Q: The target is the plasmid maintenance system killer protein from Bdellovibrionales.

Target sequence: MIKDFSNKLASDLYHKGSCKGLPRQYWLRAIHLLEVMDAVESFEELKRQGFPPSVRLHPLAGKRKGEWAIDIHKISGWRITFRFEQSEFVDVKVEDYH

Starting minibinder: NEEEEEDMVTEEEVREMAKAQARALLLKVRREFREDKEGKKSLREIAEENLERIRGLDMGRSKKSTPFAKLLAALLRKLVEEYLAQ

Co-folded model of the target and the binder:
């Protein structure tokens, strides 16, 4: 389950189905990934979803250690990042890595 | 053509994403059914409510269900029936 969002882009996508900043062609996939994150009851359930390889769930390193990412669109660098704490996804945000 | 490159998500990837969301939705539906202590809604009714909510998020401005939303609905309904048959 998602506890909170740390940017307006992710929050608007999830609650309104629209946002500013993310190219429109990626909205549908971003919304679906956020909905899956809210629906699962644990991180292990997220890992077991059998996502295609392009979703690429992975931990972040360095200054972002403790955060995880899944790709919205690999080539463009758009992704969802989050932490997992107390059985919930926290600080969920959508960002352009490049 | 550039539009084809922007649609790098294959038909197989679309199907796998719909399967993943359908499985996750079944978990949410089962949780909501378990938490309904008064037993007022069937598992099927809860599933349909979740599909209606997802359609609203998916196509907030659209008047038509997308092919993805239709596939998701079919998959969730199938999973609900399979779960109930166990």
């Amino acid at each position: 389950m998602i506890k909170d969002f740390s940017n307006k882009l992710a929050s608007d996508l999830y609650h309104k189905g629209s946002c500013k900043g993310l190219p429109r062609q990626y909205w549908l996939r971003a919304i679906h990934l956020l909905e899956v994150m809210d629906a699962v009851e644990s991180f292990e359930e997220l890992k077991r979803q059998g996502f295609p390889p392009s979703v690429r769930l992975h931990p972040l390193a360095g200054k972002r250690k403790g955060e995880w990412a899944i790709d919205i669109h690999k080539i463009s660098g758009w992704r969802i990042t989050f932490r997992f704490e107390q059985s919930e996804f926290v600080d969920v945000k959508v960002e352009d890595y490049h | 053509n550039e539009e084809e490159e922007e649609d790098m998500v294959t038909e197989e990837e679309v199907r796998e994403m719909a399967k993943a969301q359908a499985r996750a939705l079944l978990l949410k539906v089962r949780r909501e059914f378990r938490e309904d202590k008064e037993g007022k809604k069937s598992l099927r009714e809860i599933a349909e409510e979740n599909l209606e909510r997802i359609r609203g998020l998916d196509m907030g401005r659209s008047k038509k269900s997308t092919p993805f939303a239709k596939l998701l609905a079919a998959l969730l309904r199938k999973l609900v029936e399979e779960y109930l048959a166990q």

A: Every structure and binding change discussed here is a computational prediction, not a measurement.

Q: If we swap in E3→D/L57→K, does the binder hold onto the target any differently?

A: Yes, it is predicted to hold on better. In binder helix 2, L57 rests against target I31. Lysine instead forms a salt bridge with target E35, hydrogen-bonds to the Y14 backbone and lies against Y14 and G17. Binder loop position 3 gains only a glancing contact with target I75, so lysine is the likelier contributor, though neither replacement is tested alone. Both carry forward.

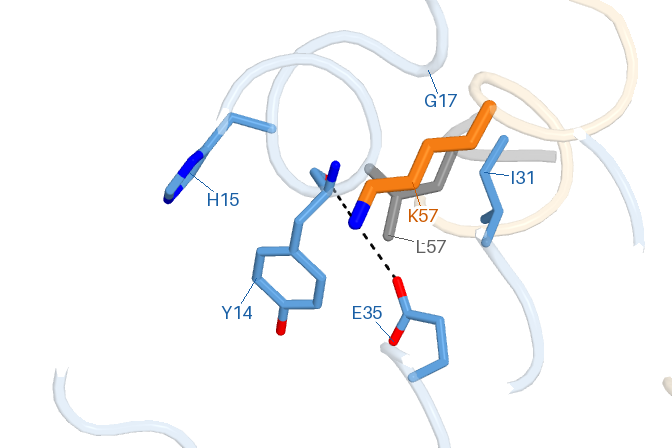
Binder L57→K, old side chain gray and new orange, with target Y14, G17, I31 and E35 in blue. Here and below, any dashes link polar atoms that lie close in one sampled model; some don't hold up in repeat predictions, and the text doesn't count them.

Q: What happens to affinity when L25→V/R31→Y is introduced?

A: Predicted affinity falls sharply, so the running best stays. In binder helix 1, L25 only grazes target A39, but R31 pairs with target E41 and hydrogen-bonds to the D38 and A39 backbones. Tyrosine lacks the charge and multiple donors for that job, a plausible cause, although this candidate cannot be placed reliably on the target.

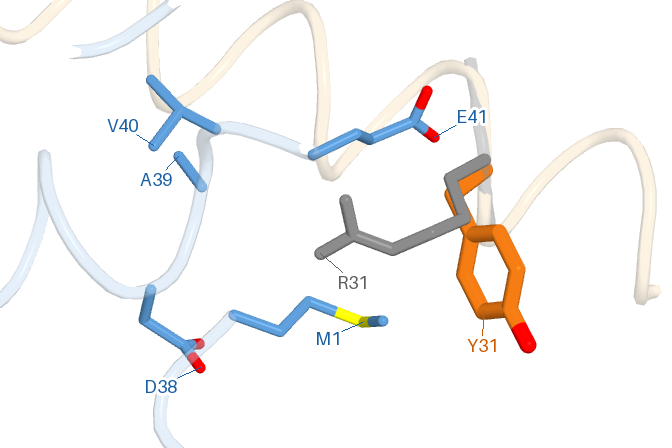
Binder R31→Y, laid onto the earlier pose, with target M1, D38, A39 and E41.

Q: Is Q21→Y/A24→E a gain-of-affinity pair?

A: No, it reduces predicted affinity and is dropped. In helix 1, binder Q21 hydrogen-bonds to target H32, and both positions touch target V36. Larger side chains may crowd this patch, but the new binding arrangement is uncertain.

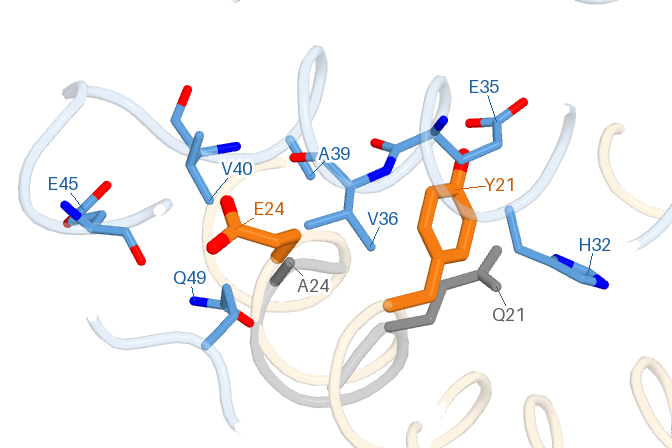
Binder Q21→Y/A24→E, laid onto the earlier pose, with target H32, E35, V36 and Q49.

Q: Does L27→A/F68→R change the binder's hold?

A: Yes, it loses much of its modelled hold and is set aside. Binder L27 in helix 1 only brushes the target, while F68 in helix 3 leans on target L28. Putting a charge at that nonpolar contact could be costly, though no dependable structure shows it.

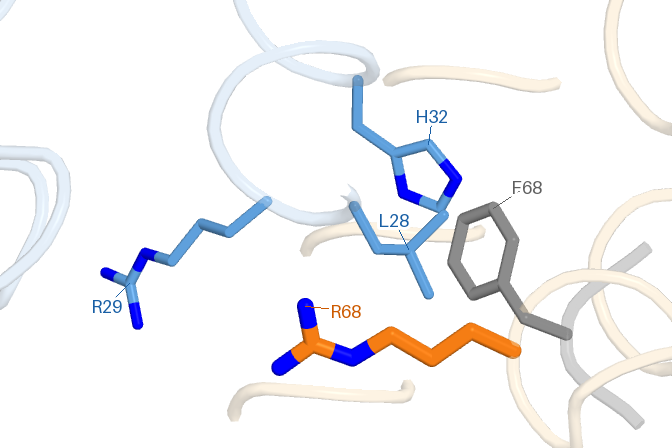
Binder F68→R with target L28, R29 and H32.

Q: What does A20→T do to affinity?

A: Computed affinity rises greatly, making this the running best. In binder helix 1, alanine scarcely reaches target V36 and Q49, whereas threonine nestles against target H32, Q49 and F51. The binder shifts, and its E13 gains a salt bridge with target R29. A slightly larger side chain seems to fill spare room.

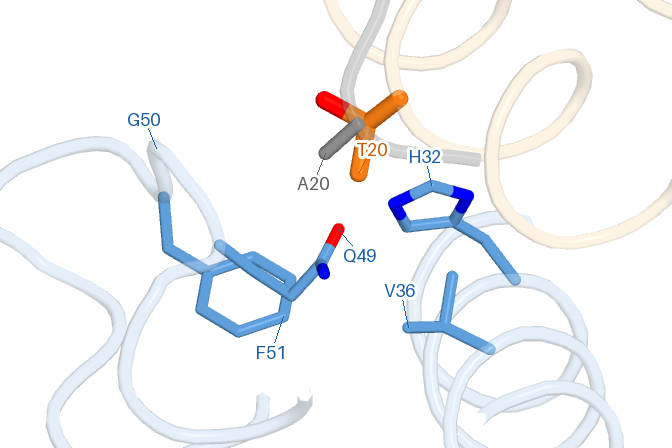
Binder A20→T with target H32, Q49 and F51.

Q: Does M17→Y/K57→Y bring a gain in affinity?

A: No, expected affinity drops steeply, and neither is kept. Binder M17 in helix 1 lies against target L28 and H32, where a rigid ring may fit poorly. Tyrosine also cannot reproduce the salt bridge from binder K57 to target E35. Both explanations are tentative, since the candidate's placement is unclear.

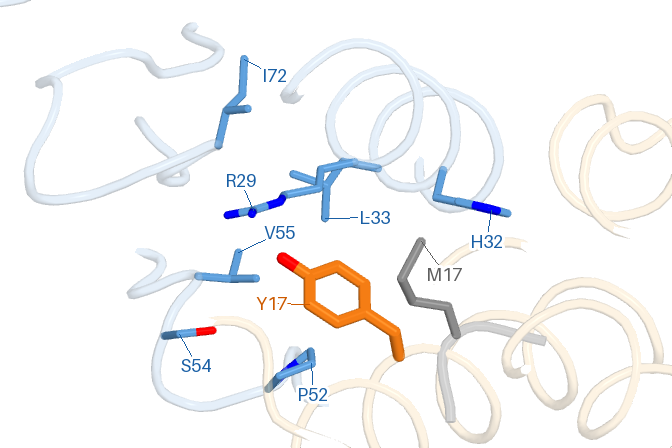
Binder M17→Y with target R29, H32, L33 and P52.

Q: With Q21→H/I54→K swapped in, is the hold any different?

A: Yes, it is predicted to be far weaker, so the running best stands. Histidine keeps glutamine's contacts and adds a hydrogen bond to target E35. In binder helix 2, lysine turns isoleucine's contact with that glutamate into a salt bridge. However, the binder moves, and its R53 loses its own bridge there. The new partners may compete for an already occupied carboxylate.

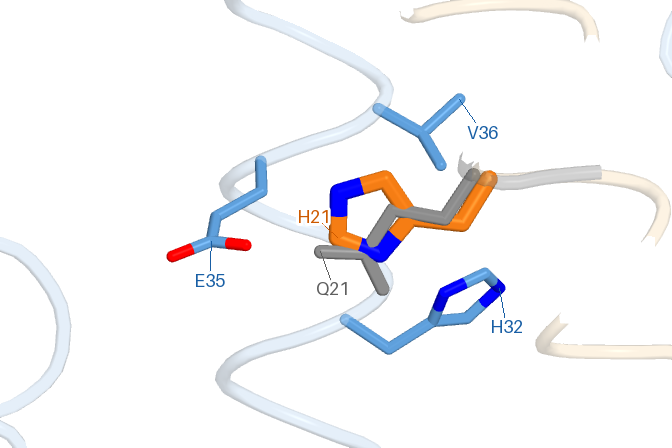
Binder Q21→H with target H32, E35 and V36.

Q: How does affinity respond to M8→I/G56→K?

A: Modelled affinity rises, and both carry forward. In the binder's N-terminal loop, isoleucine keeps methionine's backbone hydrogen bond with target Q25 and its contacts with Y26, R29 and H73, and now also fits against Q25. Binder position 56 in helix 2 has no lasting target contact either way, but neighboring K57 gains one with target K16. Either replacement could be responsible.

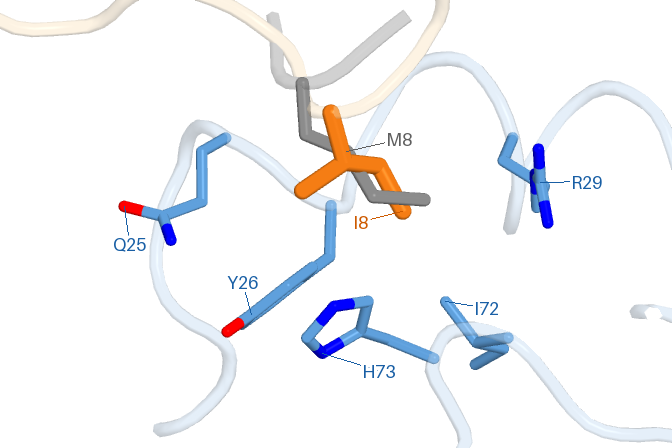
Binder M8→I with target Q25, Y26, R29 and H73.

Q: Is E5→L/R53→F a gain for affinity?

A: No, it greatly reduces predicted affinity and is discarded. Binder loop position 5 goes from no steady contact to skimming target Q25. In helix 2, phenylalanine gives up arginine's salt bridge to target E35 for a faint touch on Y14, probably the larger cost. Binder Q21 also loses its packing against target H32.

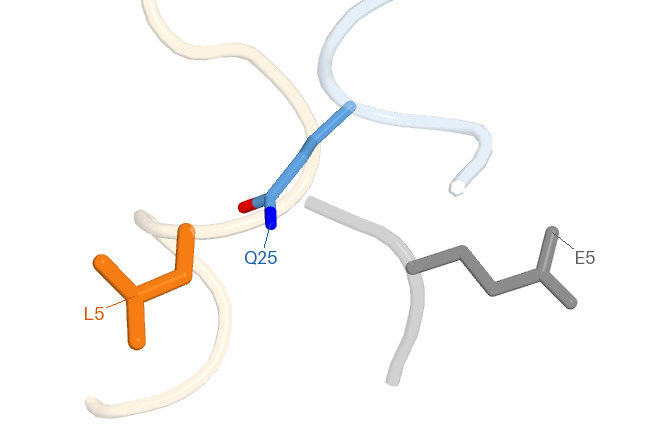
Binder E5→L beside target Q25, with the old binder laid onto the new pose.

Q: If we swap in E5→D alone, does the hold change?

A: Not really; the computed hold is about the same, and E5 stays. Neither acidic side chain engages the target steadily from this binder loop.

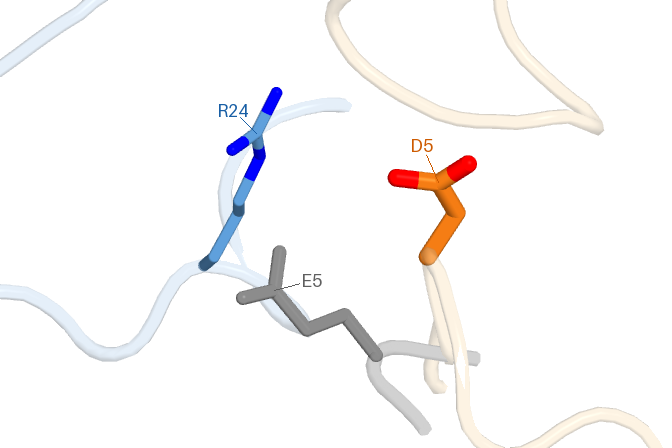
Binder E5→D with target R24.

Q: What happens to affinity with T20→W/R23→N?

A: Predicted affinity falls, and the pair is dropped. Threonine touches target H32 and F51, while tryptophan spreads across target L33, V36, L46, F51, P52 and V55. Binder position 23, also in helix 1, remains at the fringe of target Q49. Binder M17 loses target L28, and binder K57 loses target K16, so the extra bulk may disturb the fit elsewhere.

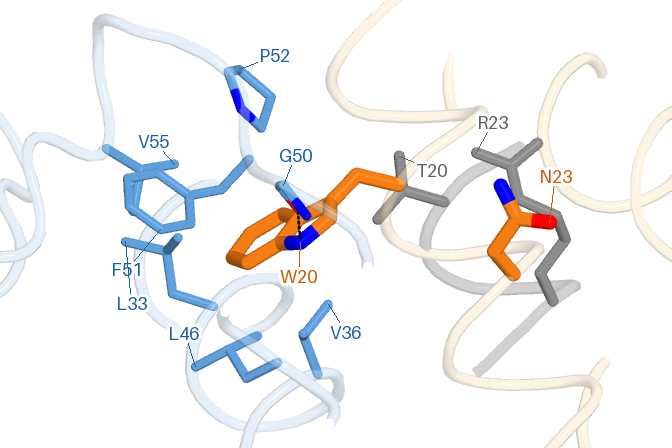
Binder T20→W/R23→N with target L33, V36, F51 and P52.

Q: Does M17→T/R61→W improve affinity?

A: No, modelled affinity is far lower, leaving the running best unchanged. The shorter threonine keeps target H32 but loses L28. Binder loop residue R61 lies along target R24 and W27, with a backbone hydrogen bond to R24, whereas tryptophan meets target L28. The binder repositions, and its I8 loses target Y26, R29 and H73, which new contacts elsewhere apparently cannot offset.

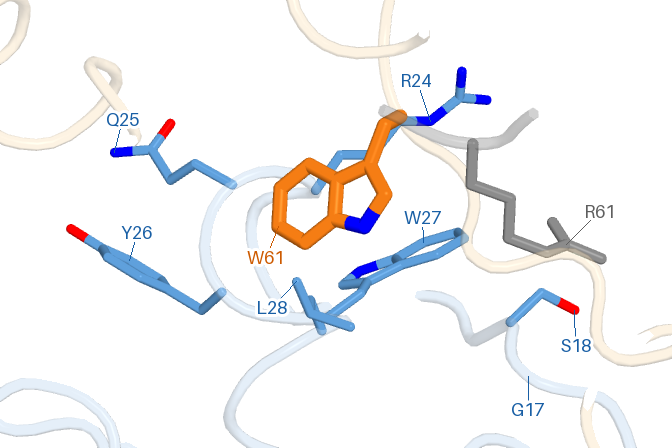
Binder R61→W with target R24, W27 and L28.

Q: Does the binder hold on differently with Q21→M?

A: Yes, it is expected to hold far less well, so glutamine stays. Methionine still touches target H32, E35 and V36, but the hydrogen bond to H32 disappears. The binder shifts, and its I8 loses packing against target Q25, Y26 and R29. This suggests that glutamine's shape and polar tip together help align the interface.

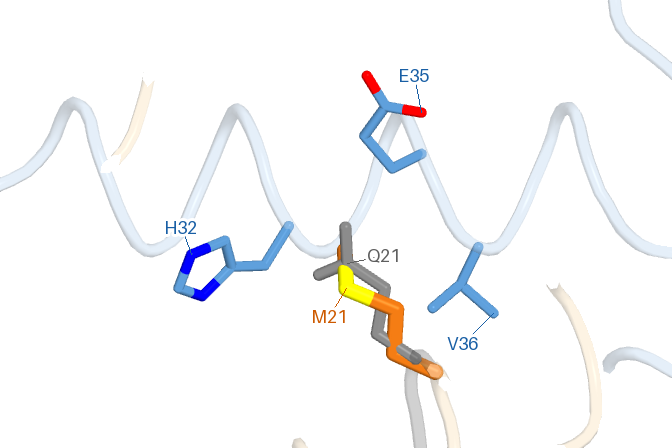
Binder Q21→M with target H32, E35 and V36.

Q: Where does affinity go with A24→T/F68→M?

A: Predicted affinity holds about steady, and neither is adopted. Binder position 24 trades target V36 for V40, while methionine hardly reaches phenylalanine's partner, target L28. Binder R23 gains a hydrogen bond to target Q49, but binder T20 and Q21 lose some packing. Gains and losses may cancel.

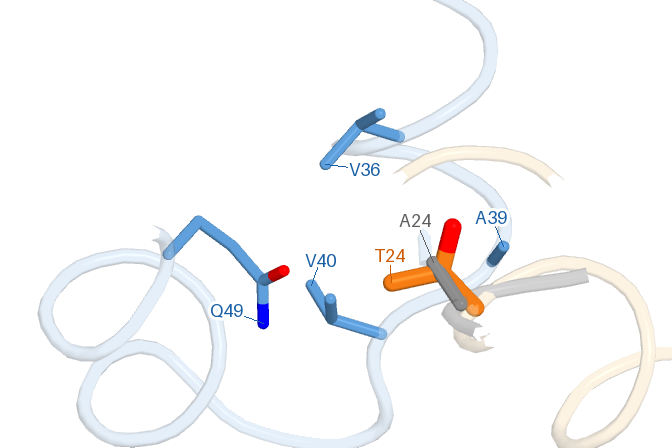
Binder A24→T with target V36, A39, V40 and Q49.

Q: Is A18→S a gain-of-affinity replacement?

A: No, computed affinity is essentially unchanged, and alanine stays. Neither side chain at this helix 1 position makes lasting contact with the target.

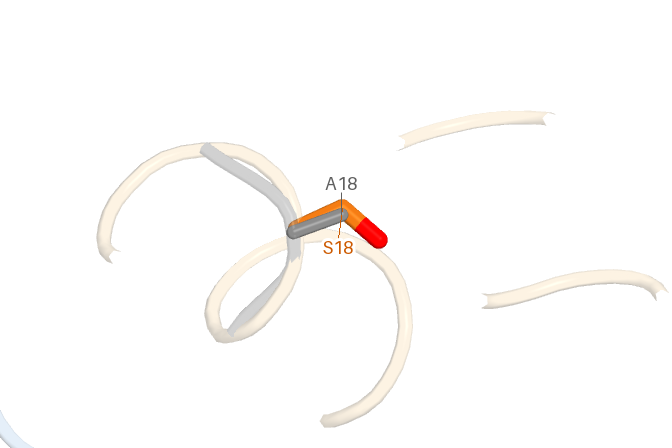
Binder A18→S, with no target residue near enough to draw.

Q: If we swap in I8→S/K57→Q, does the hold differ?

A: Yes, the predicted hold weakens, and the pair is not kept. Serine loses the contacts isoleucine makes around target Q25. Glutamine still hydrogen-bonds to the target Y14 backbone and adds a bond to that of H15, but, being neutral, forfeits the E35 salt bridge. Either loss could matter.

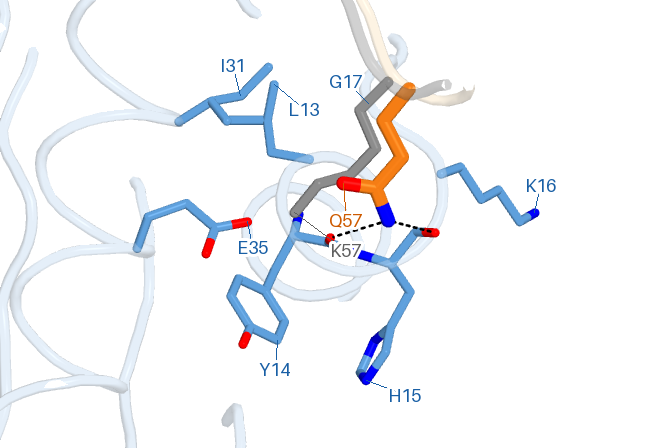
Binder K57→Q with target Y14, H15, K16 and E35.

Q: Which design is best overall?

A: The one carrying E3→D/M8→I/A20→T/G56→K/L57→K. It is predicted to bind far better than the start, with a confidently modelled interface.

Its sequence: NEDEEEDIVTEEEVREMAKTQARALLLKVRREFREDKEGKKSLREIAEENLERIRKKDMGRSKKSTPFAKLLAALLRKLVEEYLAQ

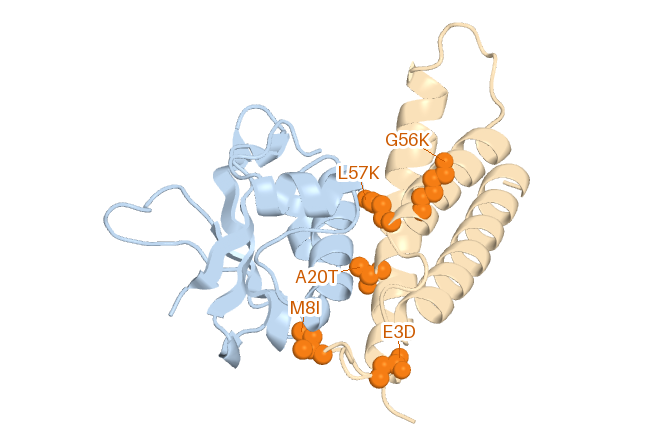
The final complex, target pale blue and binder pale orange, with side chains that differ from the start as orange spheres.

Q: What does this target want from a binder?

A: The predictions favor positive charges facing the target's acidic residues: binder R53 and K57 at target E35, binder K28 at target D38, and binder R31 and R34 at target E41. Beside target H32, they favor a compact threonine at binder position 20 and a hydrogen-bonding glutamine at 21, both supported by single replacements. Nonpolar side chains appear to suit binder position 8, against target Y26 and R29, and binder positions 17 and 68, against target L28.

They disfavor losing the glutamine at binder position 21. With less certainty, because those replacements come in pairs, they also disfavor bulky rings at 17 and 20, neutral residues at 31, 53 and 57, and another positive charge at 54. More contacts at one position do not ensure better predicted binding when others are lost along the way.